How does a small protein grip a surface made largely of β-strands and loops? This site on ribokinase mixes aliphatic and aromatic side chains with polar groups, so a partner has to fit its shape while compensating for any hydrogen bonds to water that it displaces. The binder here is a helical miniprotein of 83 residues.

Target sequence: MNVCVVGAANIDLISYVPRLPRIGETLHGSSFQMGYGGKGANQAVMAAKLGARVTMVCKLGQDVFGEGTLENFREHGVDTTHVTFTEYAFSGVAPIAVDPEGRNAIIIVTGANDLLSLDDLERARPAIAASDVVVCQLELPVETTLAALRIAREESVRTIFNPAPAREELPEELYRLSDVICPNEPETELLTGMPAGQEAARQLLARGAGSVVLTLGDRGCLVVDGEGATHVPVEQVRAVDTTGAGDAFVGALATFLAAGRSLVDAAERANAVAALSVQGRGTQTSFPSGAQLPADFR

Starting binder sequence: GRRRRKSRREQALEEAYQKAMTIVLDYKAEAEEGGDIDPEDVDEVFDKVDLPSSEYREAIERGELTNAEALAQFAALIALELR

Modelled complex:
Amino acid sequence: MNVCVVGAANIDLISYVPRLPRIGETLHGSSFQMGYGGKGANQAVMAAKLGARVTMVCKLGQDVFGEGTLENFREHGVDTTHVTFTEYAFSGVAPIAVDPEGRNAIIIVTGANDLLSLDDLERARPAIAASDVVVCQLELPVETTLAALRIAREESVRTIFNPAPAREELPEELYRLSDVICPNEPETELLTGMPAGQEAARQLLARGAGSVVLTLGDRGCLVVDGEGATHVPVEQVRAVDTTGAGDAFVGALATFLAAGRSLVDAAERANAVAALSVQGRGTQTSFPSGAQLPADFR
Amino acid sequence: GRRRRKSRREQALEEAYQKAMTIVLDYKAEAEEGGDIDPEDVDEVFDKVDLPSSEYREAIERGELTNAEALAQFAALIALELR
């Protein structure tokens, strides 16, 4: 099962604060952490931990953080042939403040991620063509994401598009290039102007997406295609840290679709993976391995 | 474990980190609306610690890096040194 991820990699700078700062306010955090992040990087690492053969396509700065990110990918067994470096920007960084309730304020400094070029994507075409699925998000320039999905379509590779972080509008072509679109509730509401649910998901289908997997947090997800809608529930668990749960879901969905599972079966397994991830702290550090899944979900 | 007494260097690193993170988190929205970070605040962060800043200063001068991007990146370097 081969998964290609085209996306961003960041260093997360996490400050734990007594409350989220307001503009103009100075707060002193009680502690801080550095972590490997970026939605593309997270989804790639999640898929690799489930046993997928993962190729990452991204751009890093020629700096200590780019080197660390490359080593983190390799430590998880991610194929880094298409992880490239630029001297013209530093690696992406995401300053994050987190309050005691786990709410956050985040700013993404994209850095080198913006320099992933069309030529880089063409050089990655053989890896894309050899993949069972290609996964993209919204942390790269939209033109870069369009180019990656066009290549996947030209090579007859299934596409998974995670429209995260939330945006109000996307080029209509992104929907048509998405065999599976996987939003959460806020993303769905912004894109459709409708409450998140079956009707909003049908709008995404009407705009050209092949199917919709709408994540619903602790209520699981909604799978919508031309045959109808299926609610896929998830077992309730005590959440410790929901950071990265969305990326765990998408990485798992990609893995199980690449393994030949039906969309509903893959979504059920992705629910179980995300439920395990919320029981641990951090983003990638909370991601379970395949061995931690129930035997019937492996 | 038992916290050891912080050296003058450790205190400077912590102060520079907090200043950089506060500035970046406060001013990101303002930079997107046409505001920018005061270059004197950037220089103060760079000058407070013994970490290499010349590459960031040169990148700012060449227009390759905004003040906010430079501070976020430098904060990552400070955080690495504090760990």

All structures are computer models, and the effects on binding are predicted from them rather than measured. Mutations are always in the binder, and target residues are identified as such.

## Trial 1

Does L25I+E69F+A79F leave binding unchanged?

Prediction: No, binding drops sharply, and the starting design stays.

Originally, L25 in helix 1 touches target P95, while in helix 4, E69 meets target V109 and A79 meets target F32 and M34. The variant cannot be placed reliably. The new rings may crowd the interface, but no single mutation can be blamed.

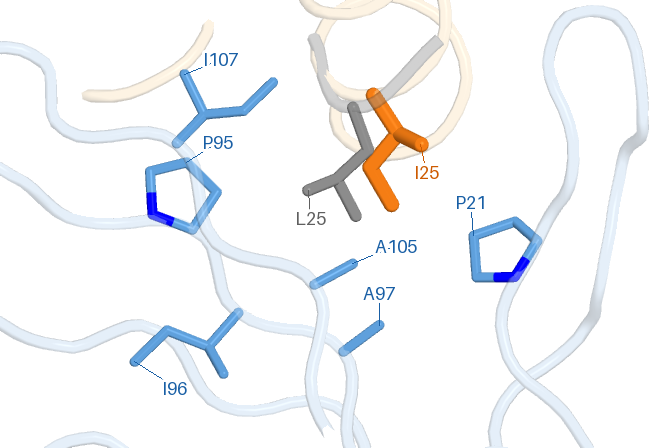
L25I overlaid on the earlier pose near target P95 and I107, with the old side chain gray, the new one orange and target residues blue. Throughout, dashed lines are the polar contacts of just the one model drawn; a bond that most other predictions lack is treated as absent in the text.

## Trial 2

Does Q73H reduce how well the binder holds onto the target?

Prediction: No, the modelled hold becomes firmer, and Q73H is kept.

Q73 in helix 4 lies against target F90 and V93 and hydrogen-bonds to the backbone of target S91. Histidine preserves all this and also packs against that serine, suggesting that a flat ring fits more snugly than a flexible amide side chain.

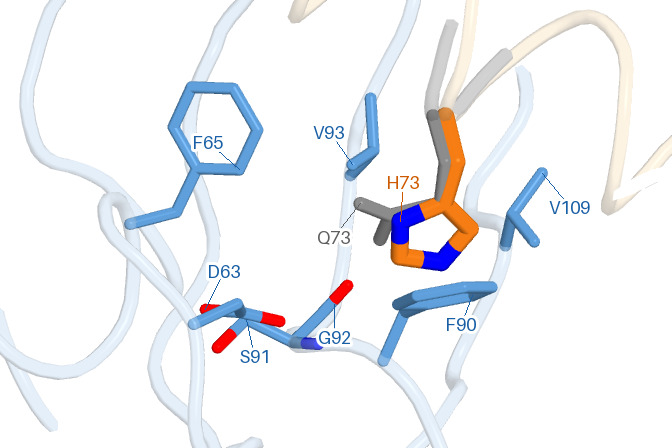
Q73H with target F90, S91 and V93.

## Trial 3

Does Y17F+T22Q+L25I improve on the best design so far?

Prediction: No, it is a computed regression and is set aside.

All three lie in helix 1. F17 retains the contact with target F32. Q22 moves its hydrogen bond from the backbone of target L27 to that of target E25. I25 loses target P95 and only grazes target P21 and A97. This thinner packing may contribute, though the effects are not separated.

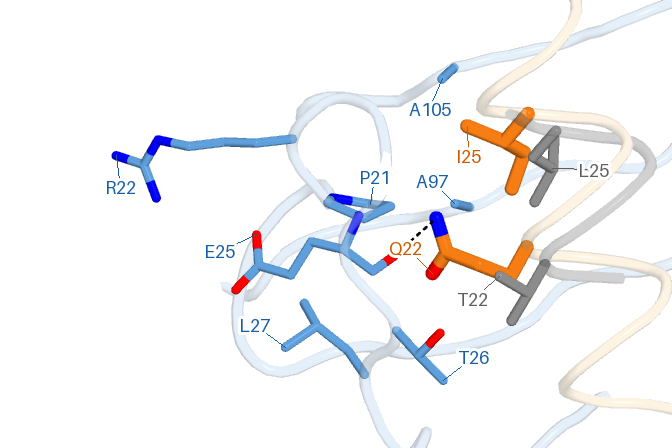
T22Q+L25I with target P21, E25, L27 and A97.

## Trial 4

After Q18E+V24L+L25F, how well does this binder bind?

Prediction: Probably better than before, so all three helix 1 mutations carry forward.

Where L25 rests only on target P95, F25 also reaches target P21, L27, I96, A97, A105 and I107, a nonpolar patch suited to a broad ring. Position 18 exchanges a glancing contact with target G29 for a hydrogen bond to target H28. L24 touches target P95 and I107 more lightly than valine does, and binder L80 gains target M34. The ring is a plausible contributor, but the gain belongs to the set.

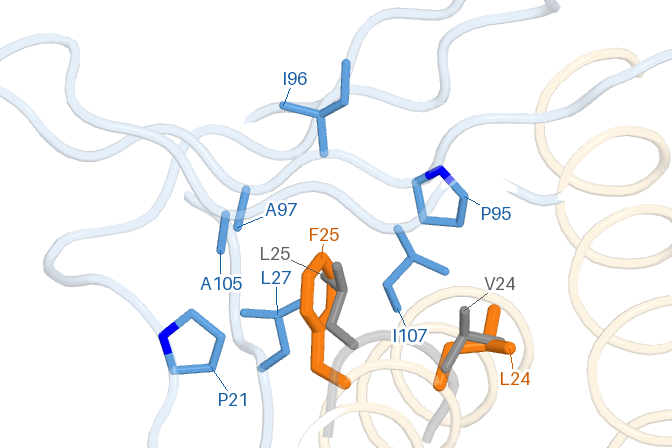
V24L+L25F with target P21, P95, A97 and I107.

## Trial 5

What does H73I do to the interaction with the target?

Prediction: Nothing notable; the modelled interaction holds, and H73 stays.

In the model of the best design so far, H73 hydrogen-bonds to target D63 and contacts target F65 and F90. Isoleucine keeps only target F90, while binder A72 picks up target P95. Nonpolar burial may offset the lost hydrogen bond.

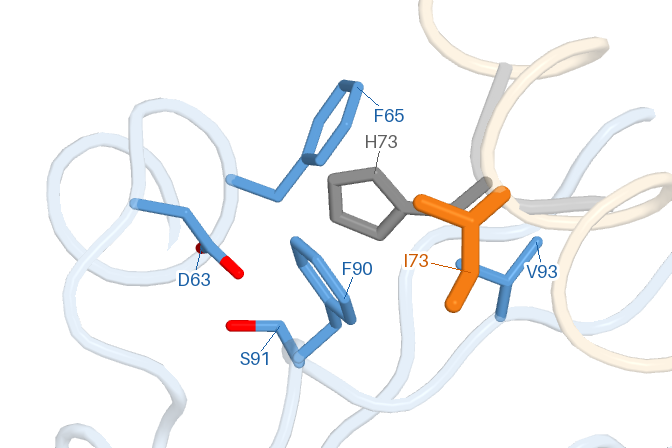
H73I with target D63, F65 and F90.

## Trial 6

Would A76F likely compromise the binder's hold?

Prediction: Yes, a severe loss is expected, and alanine stays.

A76 in helix 4 tucks its methyl group against target L13, F65 and V93. With phenylalanine, no dependable bound arrangement emerges. The surroundings are hydrophobic but probably too cramped for a ring.

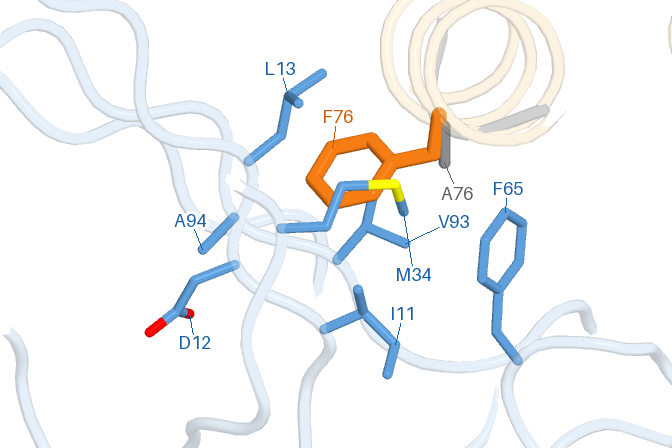
A76F with target L13, F65 and V93.

## Trial 7

Does F25S leave binding unchanged?

Prediction: No, computed binding falls steeply, and F25 is retained.

Serine gives up the ring's spread across the patch around target P95 and I107 and merely brushes target P21. Binder L24 settles onto target P95 without making up the loss. This lone mutation supports the inference that position 25 needs a large nonpolar surface.

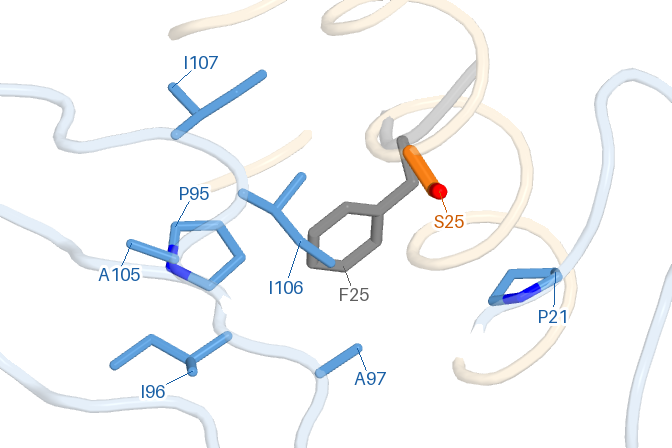
F25S with target P21, P95 and I107.

## Trial 8

Does H73F weaken the binder's hold on the target?

Prediction: No, the modelled hold becomes firmer, and H73F joins the best design so far.

Phenylalanine gives up the hydrogen bond to target D63 and the contact with target F65, and lies against target F90, V93 and V109. A wholly nonpolar ring seems to suit these aromatic and aliphatic neighbours better.

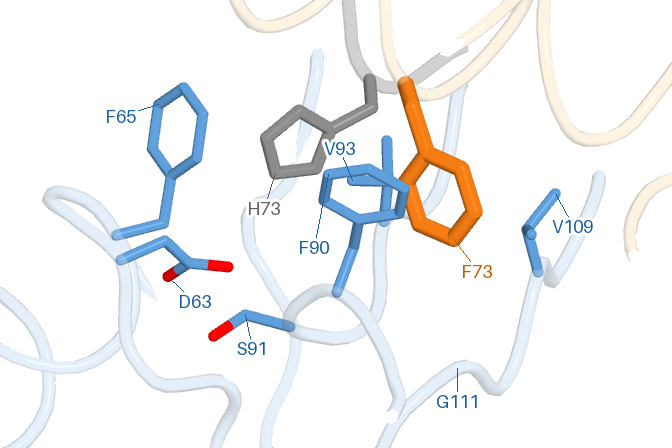
H73F with target D63, F90, V93 and V109.

## Trial 9

Does Q11E+L24V+K28L represent an improvement in binding?

Prediction: No, it is a large computed regression, and none of the mutations is kept.

Before these helix 1 changes, Q11 has no lasting target contact and L24 skims target P95 and I107. K28 lies along target I106 and I107, hydrogen-bonding to the former's backbone. The variant's placement is uncertain. K28 has the most to lose, but this trial cannot isolate its role.

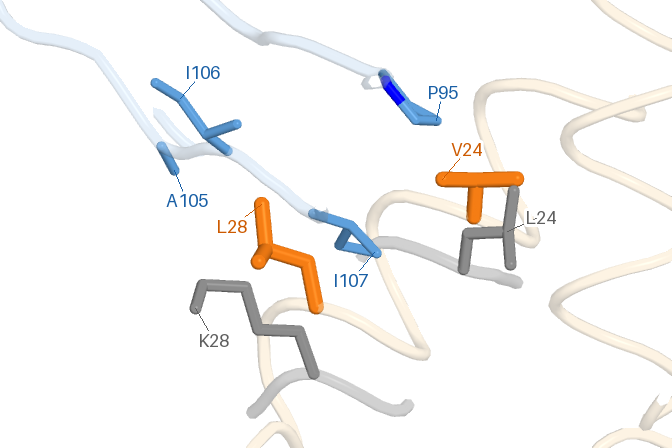
L24V+K28L with target P95, I106 and I107.

## Trial 10

After K28L alone, how well does this binder bind?

Prediction: Probably far less well than before, so K28 stays.

Replacing the lysine beside target I106 and I107 is enough to leave the complex without a convincing model. Lysine offers a long, slender hydrocarbon chain and a charged tip. Shorter, branched leucine may lack the reach, the polarity or both.

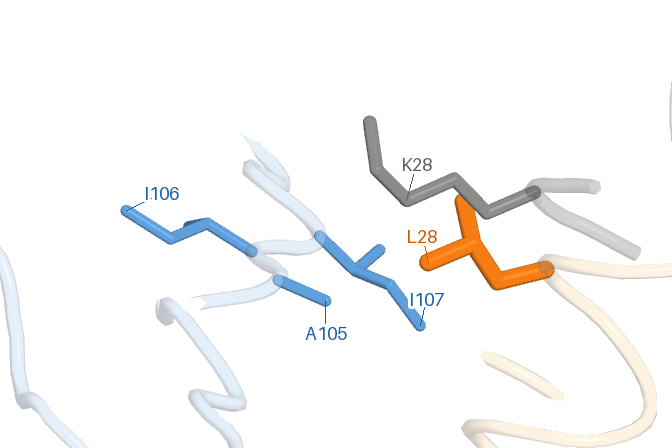
K28L with target A105, I106 and I107.

## Trial 11

What does M21P do to the interaction?

Prediction: It greatly loosens the modelled interaction and is dropped.

M21 rests on target P95, whereas the variant has no reliable docking position. Proline lacks both methionine's reach and a backbone amide hydrogen, so it may forfeit the contact and distort helix 1 as well.

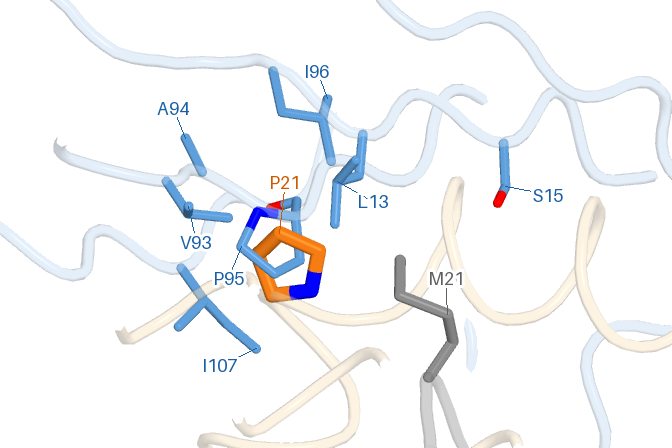
M21P overlaid on the earlier pose near target L13, S15 and P95.

## Trial 12

Would F73Q likely compromise the hold?

Prediction: Yes, a weaker hold is expected, and F73 remains.

Glutamine restores the hydrogen bond to the backbone of target S91 and still meets target F90 and V93, but loses target V109. Nonpolar coverage appears to be worth more here than that bond.

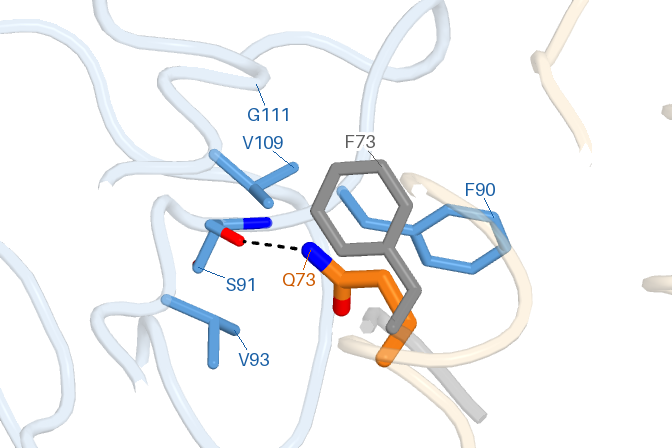
F73Q with target F90, S91, V93 and V109.

## Trial 13

Does M21V leave binding unchanged?

Prediction: No, computed binding goes down a long way, and M21 stays.

Valine touches target L27 instead of target P95. Elsewhere, binder K28 loses its packing against target I106, and binder A76 loses target V93. The short, β-branched side chain may fail to span the gap, shifting how both helices sit.

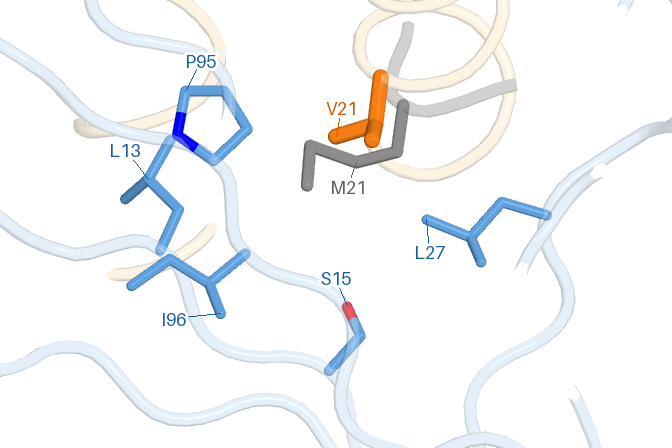
M21V with target L13, L27 and P95.

## Trial 14

Does K28F+A76L+L80I reduce the binder's hold?

Prediction: Yes, the expected hold is greatly reduced, and the set is discarded.

Beforehand, K28 meets target I106 and I107, A76 meets target L13, F65 and V93, and L80 in helix 4 meets target M34, V64 and F65. No trustworthy complex emerges afterward. Losing lysine and enlarging alanine both echo earlier setbacks, though their shares here are unknown.

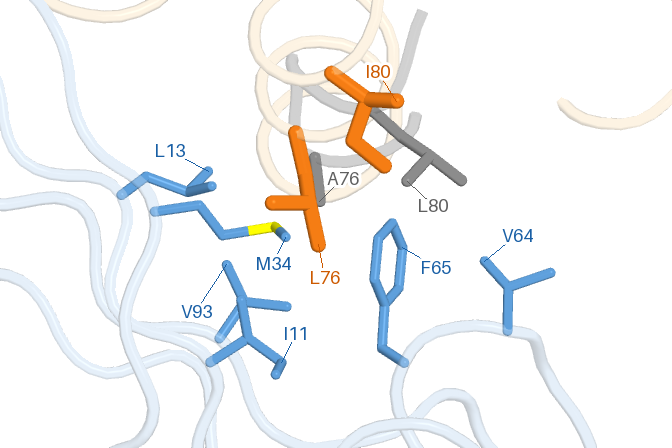
A76L+L80I with target L13, M34, V64 and F65.

## Trial 15

Is L80I by itself an improvement?

Prediction: No, it is a large computed regression, and leucine stays.

Both isomers touch target M34, V64 and F65, and binder R83 even gains target M34. The contacts do not explain the loss. Isoleucine's β-branch might fit the helix or the surface less well.

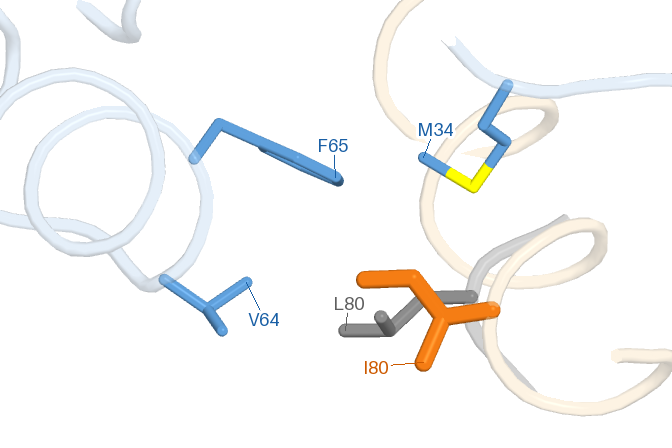
L80I with target M34, V64 and F65.

## Trial 16

After A31I, how well does this binder bind?

Prediction: Probably better than before, and A31I is kept.

Neither residue at this helix 1 position touches the target consistently. Binder K28 loses its hydrogen bond to target I106, and binder A29 loses contact with target I23, so the contacts leave the gain unexplained. An effect on the binder's own packing is possible.

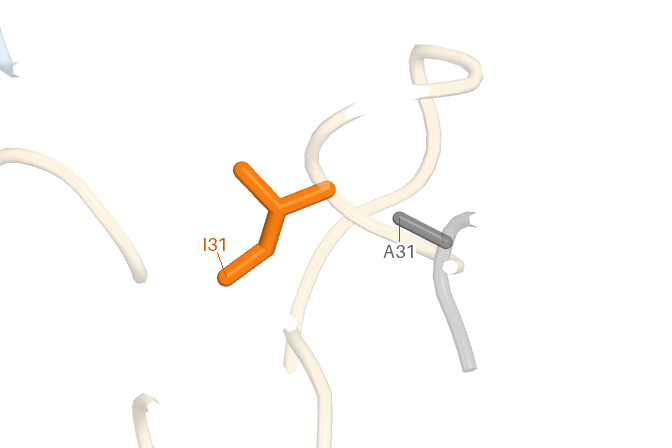
A31I, with the old binder overlaid on the new pose and no target residue near enough to draw.

## What this target wants

The best design overall carries Q18E+V24L+L25F+A31I+Q73F and is predicted to bind far better than the start, with a confidently modelled interface.

Final binder sequence: GRRRRKSRREQALEEAYEKAMTILFDYKAEIEEGGDIDPEDVDEVFDKVDLPSSEYREAIERGELTNAEALAFFAALIALELR

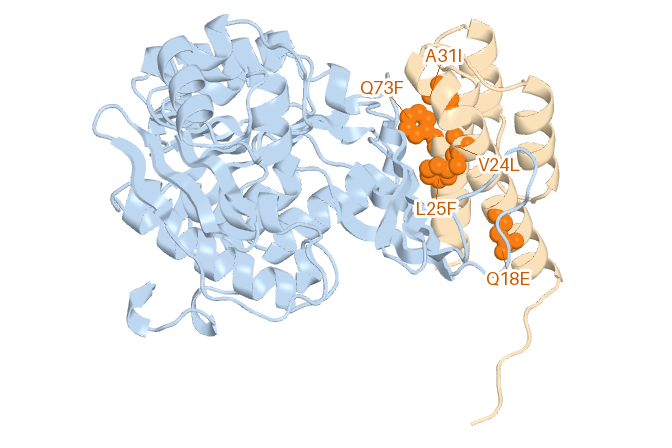
The final complex, with the target pale blue, the binder pale orange and side chains that differ from the start as orange spheres.

The predictions favor a mostly hydrophobic interface carried by helices 1 and 4. Phenylalanine suits binder position 25, over the patch around target P95 and I107, and position 73, against target F90, V93 and V109. Long, unbranched side chains are preferred at M21 and K28, although the lysine's hydrogen bond to the target backbone appears dispensable. Near target F65, the models favor a small alanine at 76 and leucine at 80. Isoleucine at 31 helps for reasons that remain unclear, while E18 and L24 are never tested alone.

The predictions argue against shortening the side chain at 21, placing a small polar residue at 25, exchanging K28 for leucine, adding bulk at 76 or introducing a β-branch at 80. Hydrophobicity appears to pay only where the side chain's length and shape also fit.